Designing a minibinder against an anti-sigma factor antagonist

The target was an anti-sigma factor antagonist from Actinomycetes, or possibly one domain of it.

Target sequence: MDETPLKVKSENLSGAVVLRADGEVDSYSAELLRDKLSEAFGAGLPVVLDLSAVEFFASAGLSVLVEYHLLGEDRGIPLRLVSPRGSVLRALKATTLTETLDLYLDLDAALRAVPHQ

Starting binder sequence: DHFINLILKQPVKILEMFLEVFVLNYSFLEKKADLDQYGNEGLREPMRQIALRIRSIINQLLGMVKNKEIRQFLKDILKYAEEQLA

Modelled complex:
């Protein structure tokens, strides 16, 4: 099948499922991200998506983030986003998703997050 | 915040289109500020292309969305985009 510009690696760490994304999330690779998030949420643990190596996020990718953020709120499974930067951070700001999504400066911060409500 | 939450809960295709409009509008405004401050005339054509794309997406959204508050928002954006193209 078609070559994808996105790679996503999964591991369990510190009671969370950590997804490390590398590359670009465009209209085609957004489905890979969706599949990985769906799989990660199946574990029922907090999901940490590390965006530090992601260079670009199309609107299709942003909609996937919203989808799983809302699913996470519905199921009580947090989605934590780590180190968005450059054009990715600009896209999140442009869509005001920085006020909706749970952003963290680095992986350690996301893993140490204590459930407080 | 109410209006943003309303948009975030739209069907996925409609949400994606709104997110694209927001990204395009942000890019337009950044270029306009640069043009106004530094006089970079090369930005006028990219800005025109963005306004054309916004208009196209808004016209499609108006055919898909029934909510009156959302439709009024779309009409306001459309008017602004058309003014940039006049």
């Amino acid at each position: 099948m078609d070559e994808t510009p996105l790679k996503v690696k999964s591991e369990n760490l510190s009671g969370a499922v950590v997804l490390r994304a590398d590359g670009e999330v465009d209209s085609y690779s957004a489905e890979l991200l969706r599949d990985k998030l769906s799989e990660a949420f199946g574990a029922g643990l907090p999901v940490v998506l590390d965006l530090s190596a992601v260079e670009f996020f199309a609107s299709a990718g942003l909609s996937v983030l919203v989808e799983y953020h809302l699913l996470g709120e519905d199921r009580g499974i947090p989605l934590r986003l780590v180190s968005p930067r450059g054009s990715v951070l600009r896209a999140l700001k442009a869509t005001t998703l920085t006020e909706t999504l749970d952003l963290y400066l680095d992986l350690d911060a996301a893993l140490r997050a204590v459930p407080h409500q | 915040d109410h209006f943003i939450n309303l948009i975030l809960k739209q069907p996925v295709k409609i949400l994606e289109m709104f997110l694209e409009v927001f990204v395009l509008n942000y890019s337009f405004l950044e270029k306009k500020a640069d043009l106004d401050q530094y006089g970079n005339e090369g930005l006028r054509e990219p800005m025109r292309q963005i306004a054309l794309r916004i208009r196209s997406i808004i016209n499609q959204l108006l055919g898909m969305v029934k909510n009156k508050e959302i439709r009024q928002f779309l009409k306001d954006i459309l008017k602004y985009a058309e003014e940039q193209l006049a």

All structures and binding effects described here, however plausible, were predicted by computation rather than measured.

The first trial made two edits in the binder's second helix, Tyr26 to Phe and Glu30 to Leu. Tyr26 had rested against the target's Ala94, and Glu30 had just grazed its Arg90. The pair was predicted to be severely damaging, so the starting design remained the baseline, the best design so far. The variant could not be placed reliably on the target. Losing a hydroxyl or a negative charge near Arg90 may have mattered.

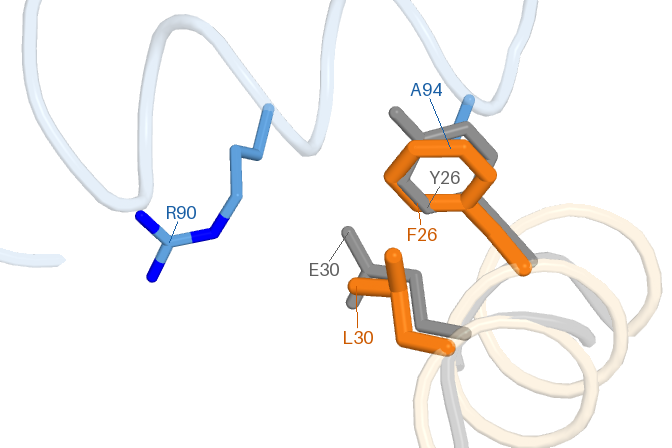
Tyr26 to Phe and Glu30 to Leu, laid onto the earlier pose, with old side chains gray, new ones orange and the target's Arg90 and Ala94 blue. Each close-up shows one of several predicted models, with close polar atoms joined by dashes; some don't hold up in repeat predictions, and the text doesn't count them.

Trial 2 changed Leu15 to Arg in the second helix, where the leucine had touched the target's Ser63 and Val66. This was a predicted gain and became the baseline. Arg15 kept the Val66 contact and hydrogen-bonded to Ser63, while binder residues Leu8 and Glu16 picked up the target's Leu97 and Ser63, respectively. Arginine's greasy stem and polar tip plausibly suited a patch where a valine adjoined a serine.

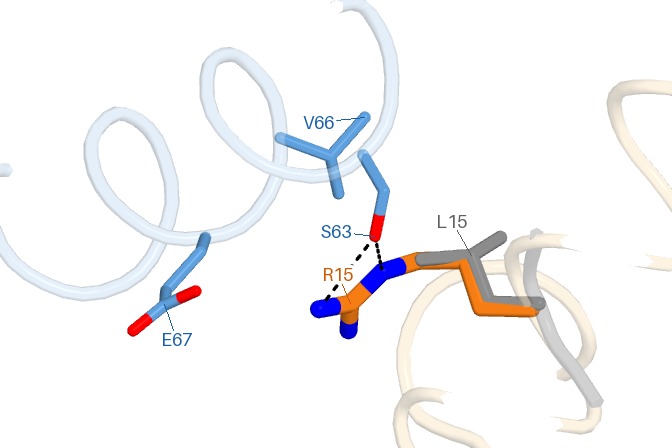
Leu15 to Arg, beside the target's Ser63, Val66 and Glu67.

Trial 3 moved along the same helix with Phe22 to Met. The phenylalanine had leaned on the target's Thr95. The edit was predicted to be advantageous and was carried forward. Met22 met the same threonine, so the contacts alone did not explain the difference, though a slender, flexible chain may have fitted more easily than a ring.

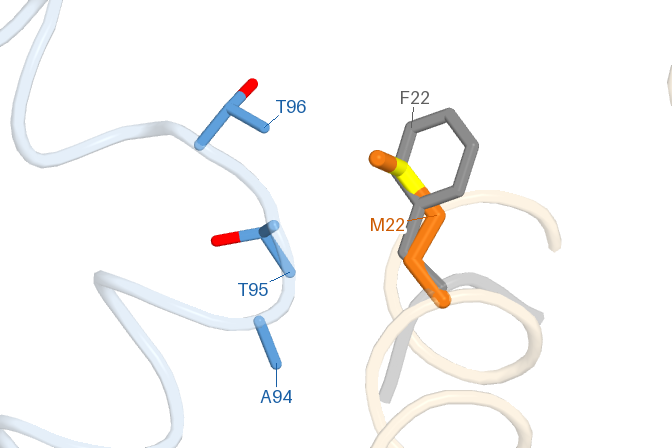
Phe22 to Met, with the target's Ala94, Thr95 and Thr96.

Trial 4 returned Arg15 to Leu, removing the side chain that hydrogen-bonded to the target's Ser63 and lay against its Val66. The reversal was predicted to be tolerated, with no clear change, and the baseline kept Arg15. Leucine touched both residues without the hydrogen bond. The binder's Leu8 traded the target's Leu97 for Thr100, and its Glu16 settled against the target's Ser59, shifts that may have compensated in this version of the design.

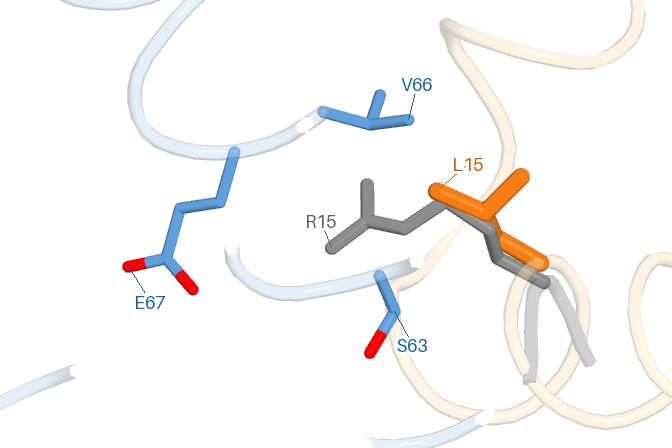
Arg15 to Leu, near the target's Ser63, Val66 and Glu67.

Trial 5 combined Asp1 to Ser with Glu16 to Thr. Asp1, at the binder's tip, had no lasting target contact. Glu16, in the second helix, had made a backbone hydrogen bond with the target's Ser59 and touched its Ala60 and Ser63. A predicted gain brought both edits into the baseline. Ser1 stayed off the interface, while Thr16 sat against Ser59 and hydrogen-bonded to Ser63. A short hydroxyl-bearing side chain seemed a good match for these small residues, although neither edit was tested alone.

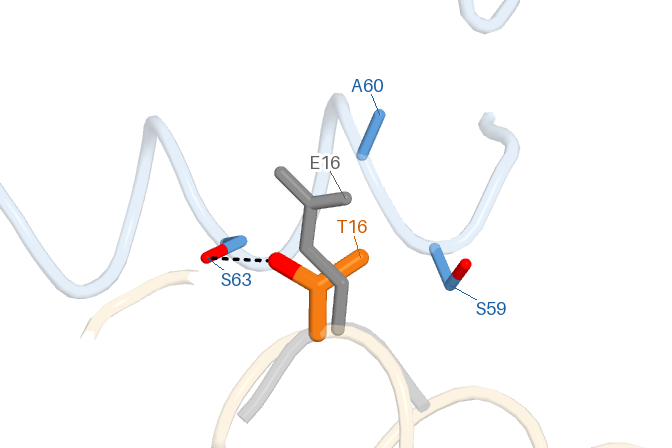
Glu16 to Thr, facing the target's Ser59, Ala60 and Ser63.

In trial 6, Arg15 to Tyr put a ring where arginine had engaged the target's Ser63 and Val66. It was predicted to be damaging and was not kept. Tyr15 reached both residues but made no hydrogen bond, and contact with the target's Leu97 passed from the binder's Leu8 to its Ile4 and Leu19. The rigid ring probably could not bring its hydroxyl to where arginine's tip had been.

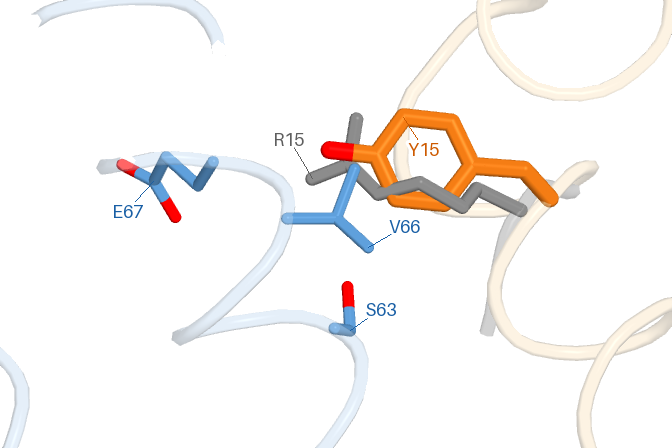
Arg15 to Tyr, alongside the target's Ser63, Val66 and Glu67.

Trial 7, Arg15 to Lys, preserved the positive charge at the position that met the target's Ser63 and Val66. The predicted loss was large, and Arg15 stayed. No dependable bound arrangement emerged. Charge alone was apparently insufficient, perhaps because lysine is shorter and lacks arginine's broad, flat hydrogen-bonding group.

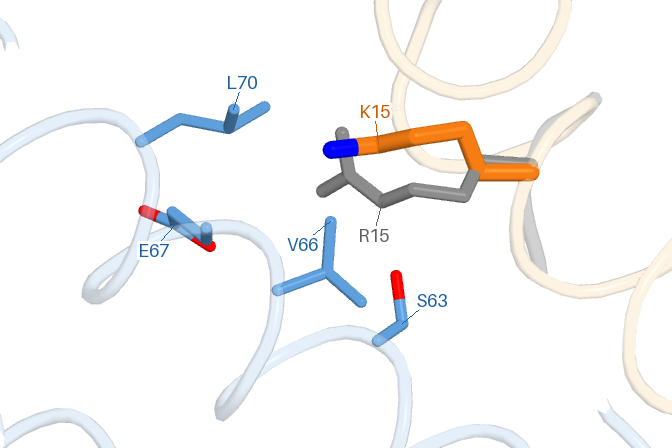
Arg15 to Lys, laid onto the earlier pose by the target's Ser63, Val66, Glu67 and Leu70.

Trial 8 changed Thr16 to Ser, taking a methyl group from the residue that touched the target's Ser59 and hydrogen-bonded to its Ser63. This was predicted to be highly damaging and was discarded. Ser16 only brushed the target's Ser59, Ala60 and Ser63. Threonine's methyl likely filled space and helped hold the hydroxyl in a useful orientation.

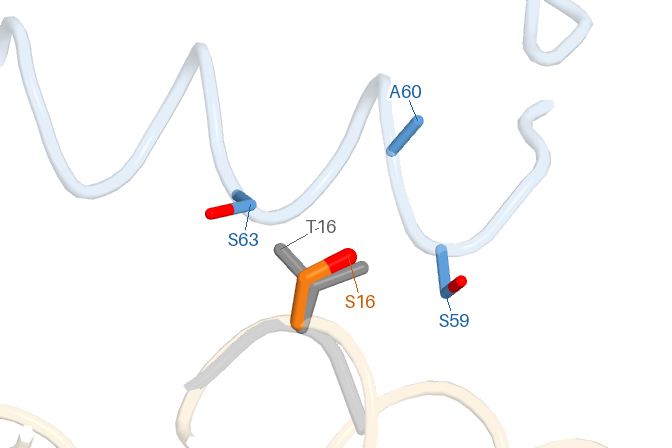
Thr16 to Ser, with the target's Ser59, Ala60 and Ser63.

Trial 9 made the edit Met22 to Leu, at the binder's contact with the target's Thr95. A large predicted loss left methionine in place. The variant's position on the target was uncertain, so its contacts offered no explanation. Since phenylalanine had also fared worse than methionine, the site may have preferred an unbranched chain over other hydrophobic shapes.

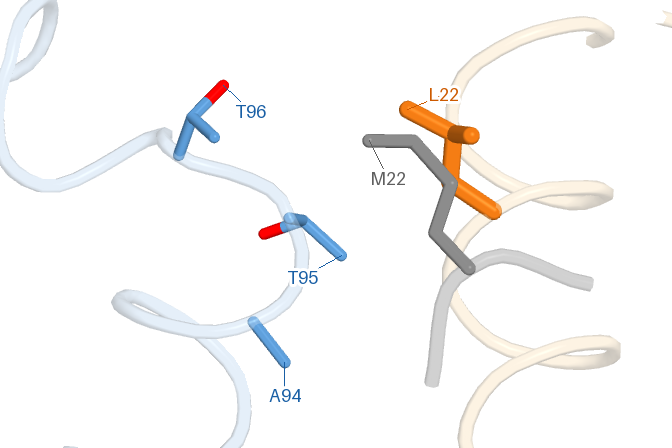
Met22 to Leu, near the target's Ala94, Thr95 and Thr96.

Trial 10 paired Leu19 to Met with Glu30 to Arg, both in the second helix. Leu19 had nestled among the target's Leu62, Ser63 and Thr95, and Glu30 by now formed a salt bridge with its Arg90. Together the edits were predicted to be strongly damaging, and neither was retained. Met19 held Thr95 and reached the target's Leu97 but gave up Leu62 and Ser63, while the binder's Leu8 lost Leu97. Arg30 found no stable partner. Poorer central packing, repulsion between the arginines, or both could have been responsible.

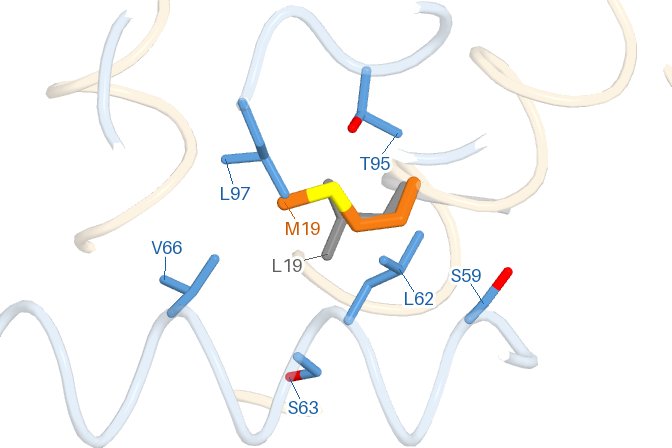
Leu19 to Met, among the target's Ser59, Leu62, Ser63, Val66, Thr95 and Leu97.

Trial 11 changed Leu8 to Gln in the first helix, where leucine had lain against the target's Val66, Leu97 and Thr100. The result was a steep predicted loss, and the baseline stood. The modelled complex had no trustworthy geometry. A polar amide was probably a poor partner for this largely hydrophobic patch, since it would have to shed water for little return.

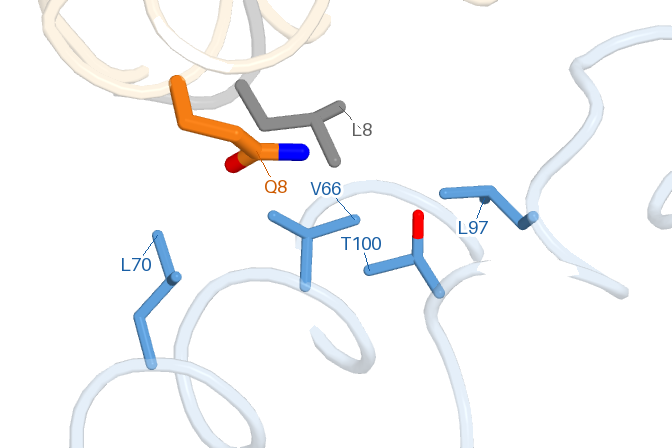
Leu8 to Gln, overlaid on the earlier pose with the target's Val66, Leu70, Leu97 and Thr100.

Trial 12 made two first-helix edits, Phe3 to Ile and Leu8 to Ile. Phe3 had no persistent target contact, whereas Leu8 touched the target's Val66, Leu97 and Thr100. The combination was predicted to be advantageous and became the baseline. Ile3 remained off the interface, Ile8 kept only Val66, and the binder's Ile4 took over Leu97. The helix may have sat more comfortably with the hydrophobic patch shared this way, but the credit could not be assigned to either edit.

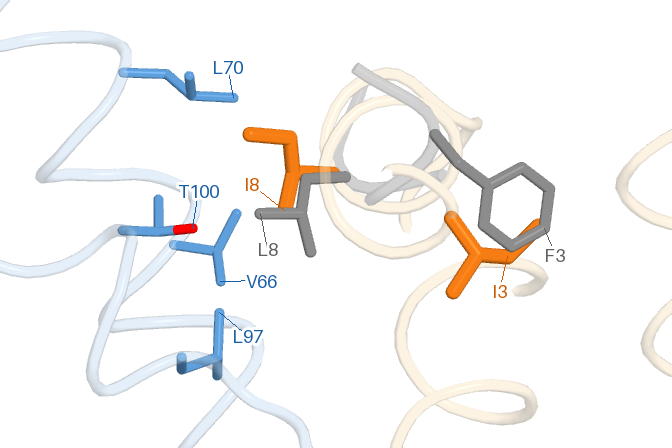
Leu8 to Ile and Phe3 to Ile, with the target's Val66, Leu70, Leu97 and Thr100.

Trial 13 applied Arg15 to Leu to this newer baseline, in which arginine still hydrogen-bonded to the target's Ser63 and touched its Val66. This time the predicted loss was large, and the edit was dropped. The binder had no well-defined placement. The same edit had been neutral in trial 4, so the intervening changes at binder positions 1, 3, 8 and 16 seemed to have made the design more reliant on arginine.

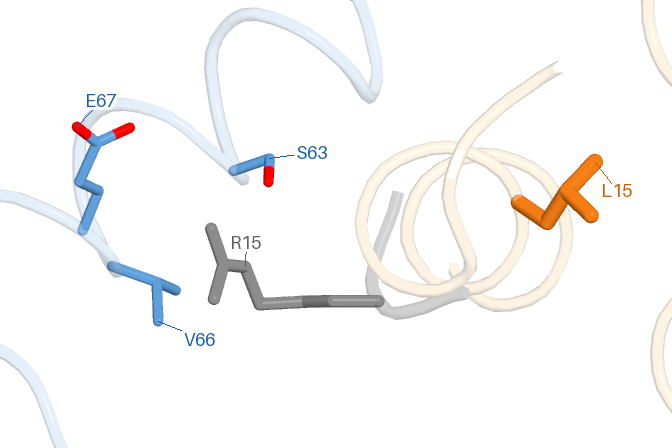
Arg15 to Leu, superimposed on the earlier pose beside the target's Ser63, Val66 and Glu67.

In trial 14, Thr16 to Phe replaced a residue that lay against the target's Ser59 and Ser63 and hydrogen-bonded to the latter. It was predicted to be severely damaging, so Thr16 remained. No convincing complex formed in the model. The ring could not supply that hydrogen bond and was probably too bulky for such a close approach to the target helix.

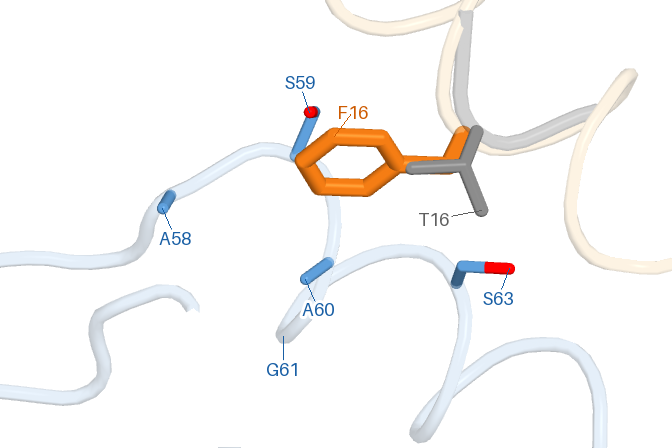
Thr16 to Phe, laid onto the earlier pose near the target's Ser59, Ala60 and Ser63.

Trial 15 joined Arg15 to Leu with Ile54 to Met. Arg15 had engaged the target's Ser63 and Val66, while Ile54, in the binder's third helix, made no sustained target contact. A heavy predicted loss ruled out the pair. The binding arrangement was again unresolved. Removing arginine had been enough for that in trial 13, and Met54 offered no evident rescue.

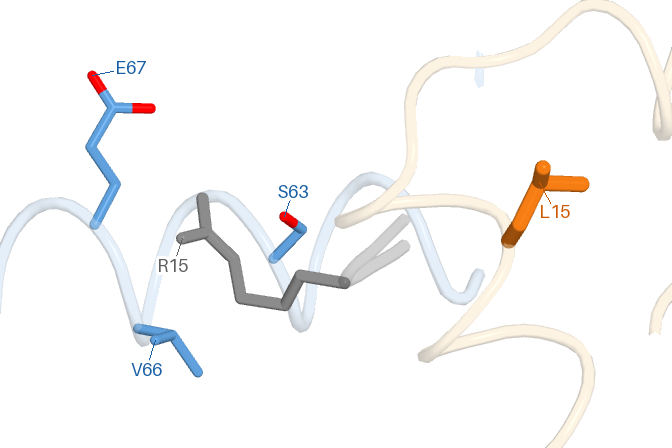
Arg15 to Leu, overlaid on the earlier pose with the target's Ser63, Val66 and Glu67.

Trial 16 edited two second-helix glutamates, Glu20 to Met and Glu30 to Phe. Glu20 had only skimmed the target's Ser59, and Glu30 had held the salt bridge to its Arg90. The variant was predicted to suffer a large loss and was set aside. It could not be positioned with any certainty. The missing charge pair was a plausible cause, though the edit at position 20 could also have contributed.

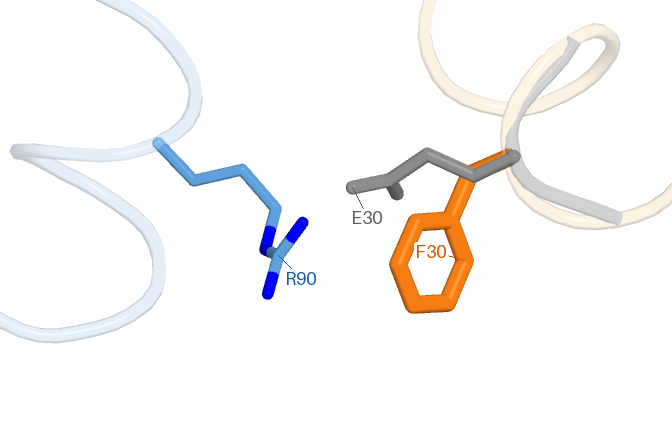
Glu30 to Phe, laid onto the earlier pose next to the target's Arg90.

Trial 17 made the edits Glu20 to Leu and Glu30 to Gln, altering the same light contact with the target's Ser59 and salt bridge with its Arg90. These were predicted to be highly damaging, and both glutamates stayed. The binder's placement was once more unreliable. Glutamine has nearly glutamate's shape without its charge, which hinted that the charge mattered, but Leu20 prevented a clean conclusion.

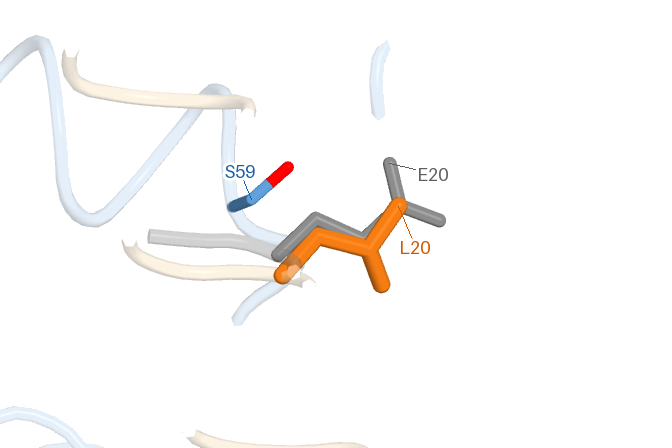
Glu20 to Leu, superimposed on the earlier pose by the target's Ser59.

Trial 18 changed Leu29 to Lys, at a second-helix position with no regular target contact. The edit was predicted to be tolerated, making little difference, and the baseline kept leucine. Lys29 also stayed clear of the target, which probably explained why so different a side chain mattered so little.

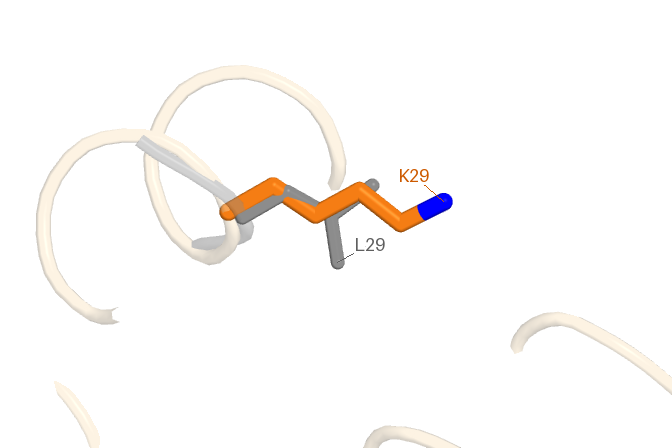
Leu29 to Lys, with no target residue close enough to be drawn.

Trial 19 combined Ile4 to Thr and Ile8 to Lys in the first helix. These isoleucines had covered the target's Leu97 and Val66, respectively. The predicted loss was large, and the baseline was unchanged. The binder adopted a different pose, with Thr4 touching and hydrogen-bonding to the target's Glu99 and Lys8 only just reaching it. The new polar contacts apparently could not replace the hydrophobic ones.

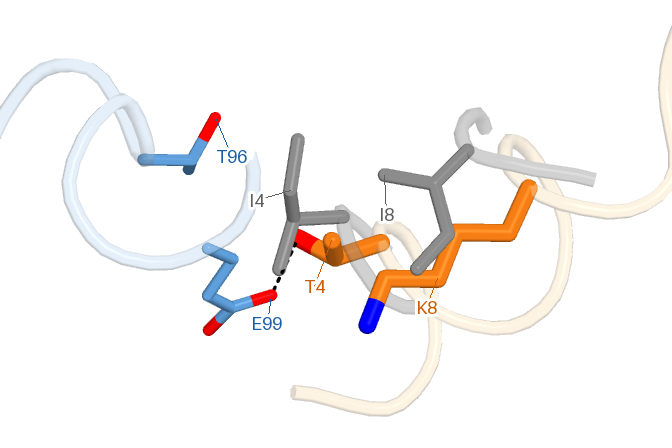
Ile4 to Thr and Ile8 to Lys, with the old binder laid onto the new pose near the target's Thr96 and Glu99.

The best design overall was the one from trial 12, a large predicted gain over the start with a confidently modelled interface. It carried Asp1 to Ser, Phe3 to Ile, Leu8 to Ile, Leu15 to Arg, Glu16 to Thr and Phe22 to Met.

Final binder sequence: SHIINLIIKQPVKIRTMFLEVMVLNYSFLEKKADLDQYGNEGLREPMRQIALRIRSIINQLLGMVKNKEIRQFLKDILKYAEEQLA

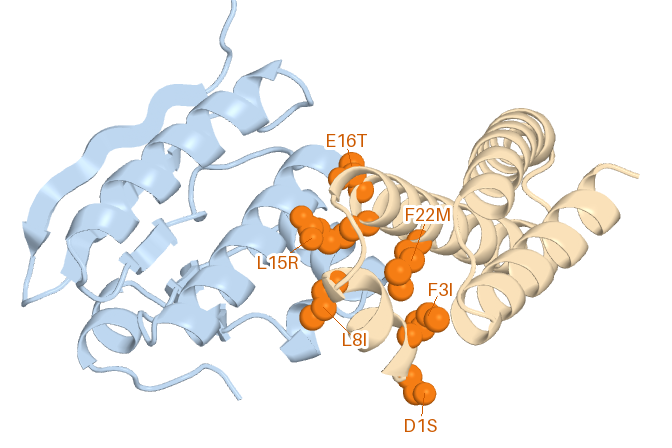
The whole final complex, with the target pale blue, the binder pale orange and side chains that differ from the start shown as orange spheres.

Against this target, the predictions favored a binder whose first helix offered hydrophobic side chains, Ile4 and Ile8, to the target's Leu97 and Val66. On the second helix they favored Arg15 and Thr16, both hydrogen-bonded to the target's Ser63, then Leu19 against its Leu62, Ser63 and Thr95, and a flexible Met22 beside that threonine. Farther along, the binder's Val23 met the target's Ala91, Tyr26 lay against its Arg90 and Ala94, and a negatively charged Glu30 paired with Arg90. Support for binder positions 4, 19, 26 and 30 came only from paired edits, and position 23 was never varied.

The predictions argued against polar residues on the hydrophobic patch, aromatic rings at binder positions 15, 16 and 22, and combinations that removed the negative charge at position 30. Even close substitutes, Lys at 15, Ser at 16 and Leu at 22, brought large predicted losses, suggesting that side-chain length and branching mattered as much as chemical class.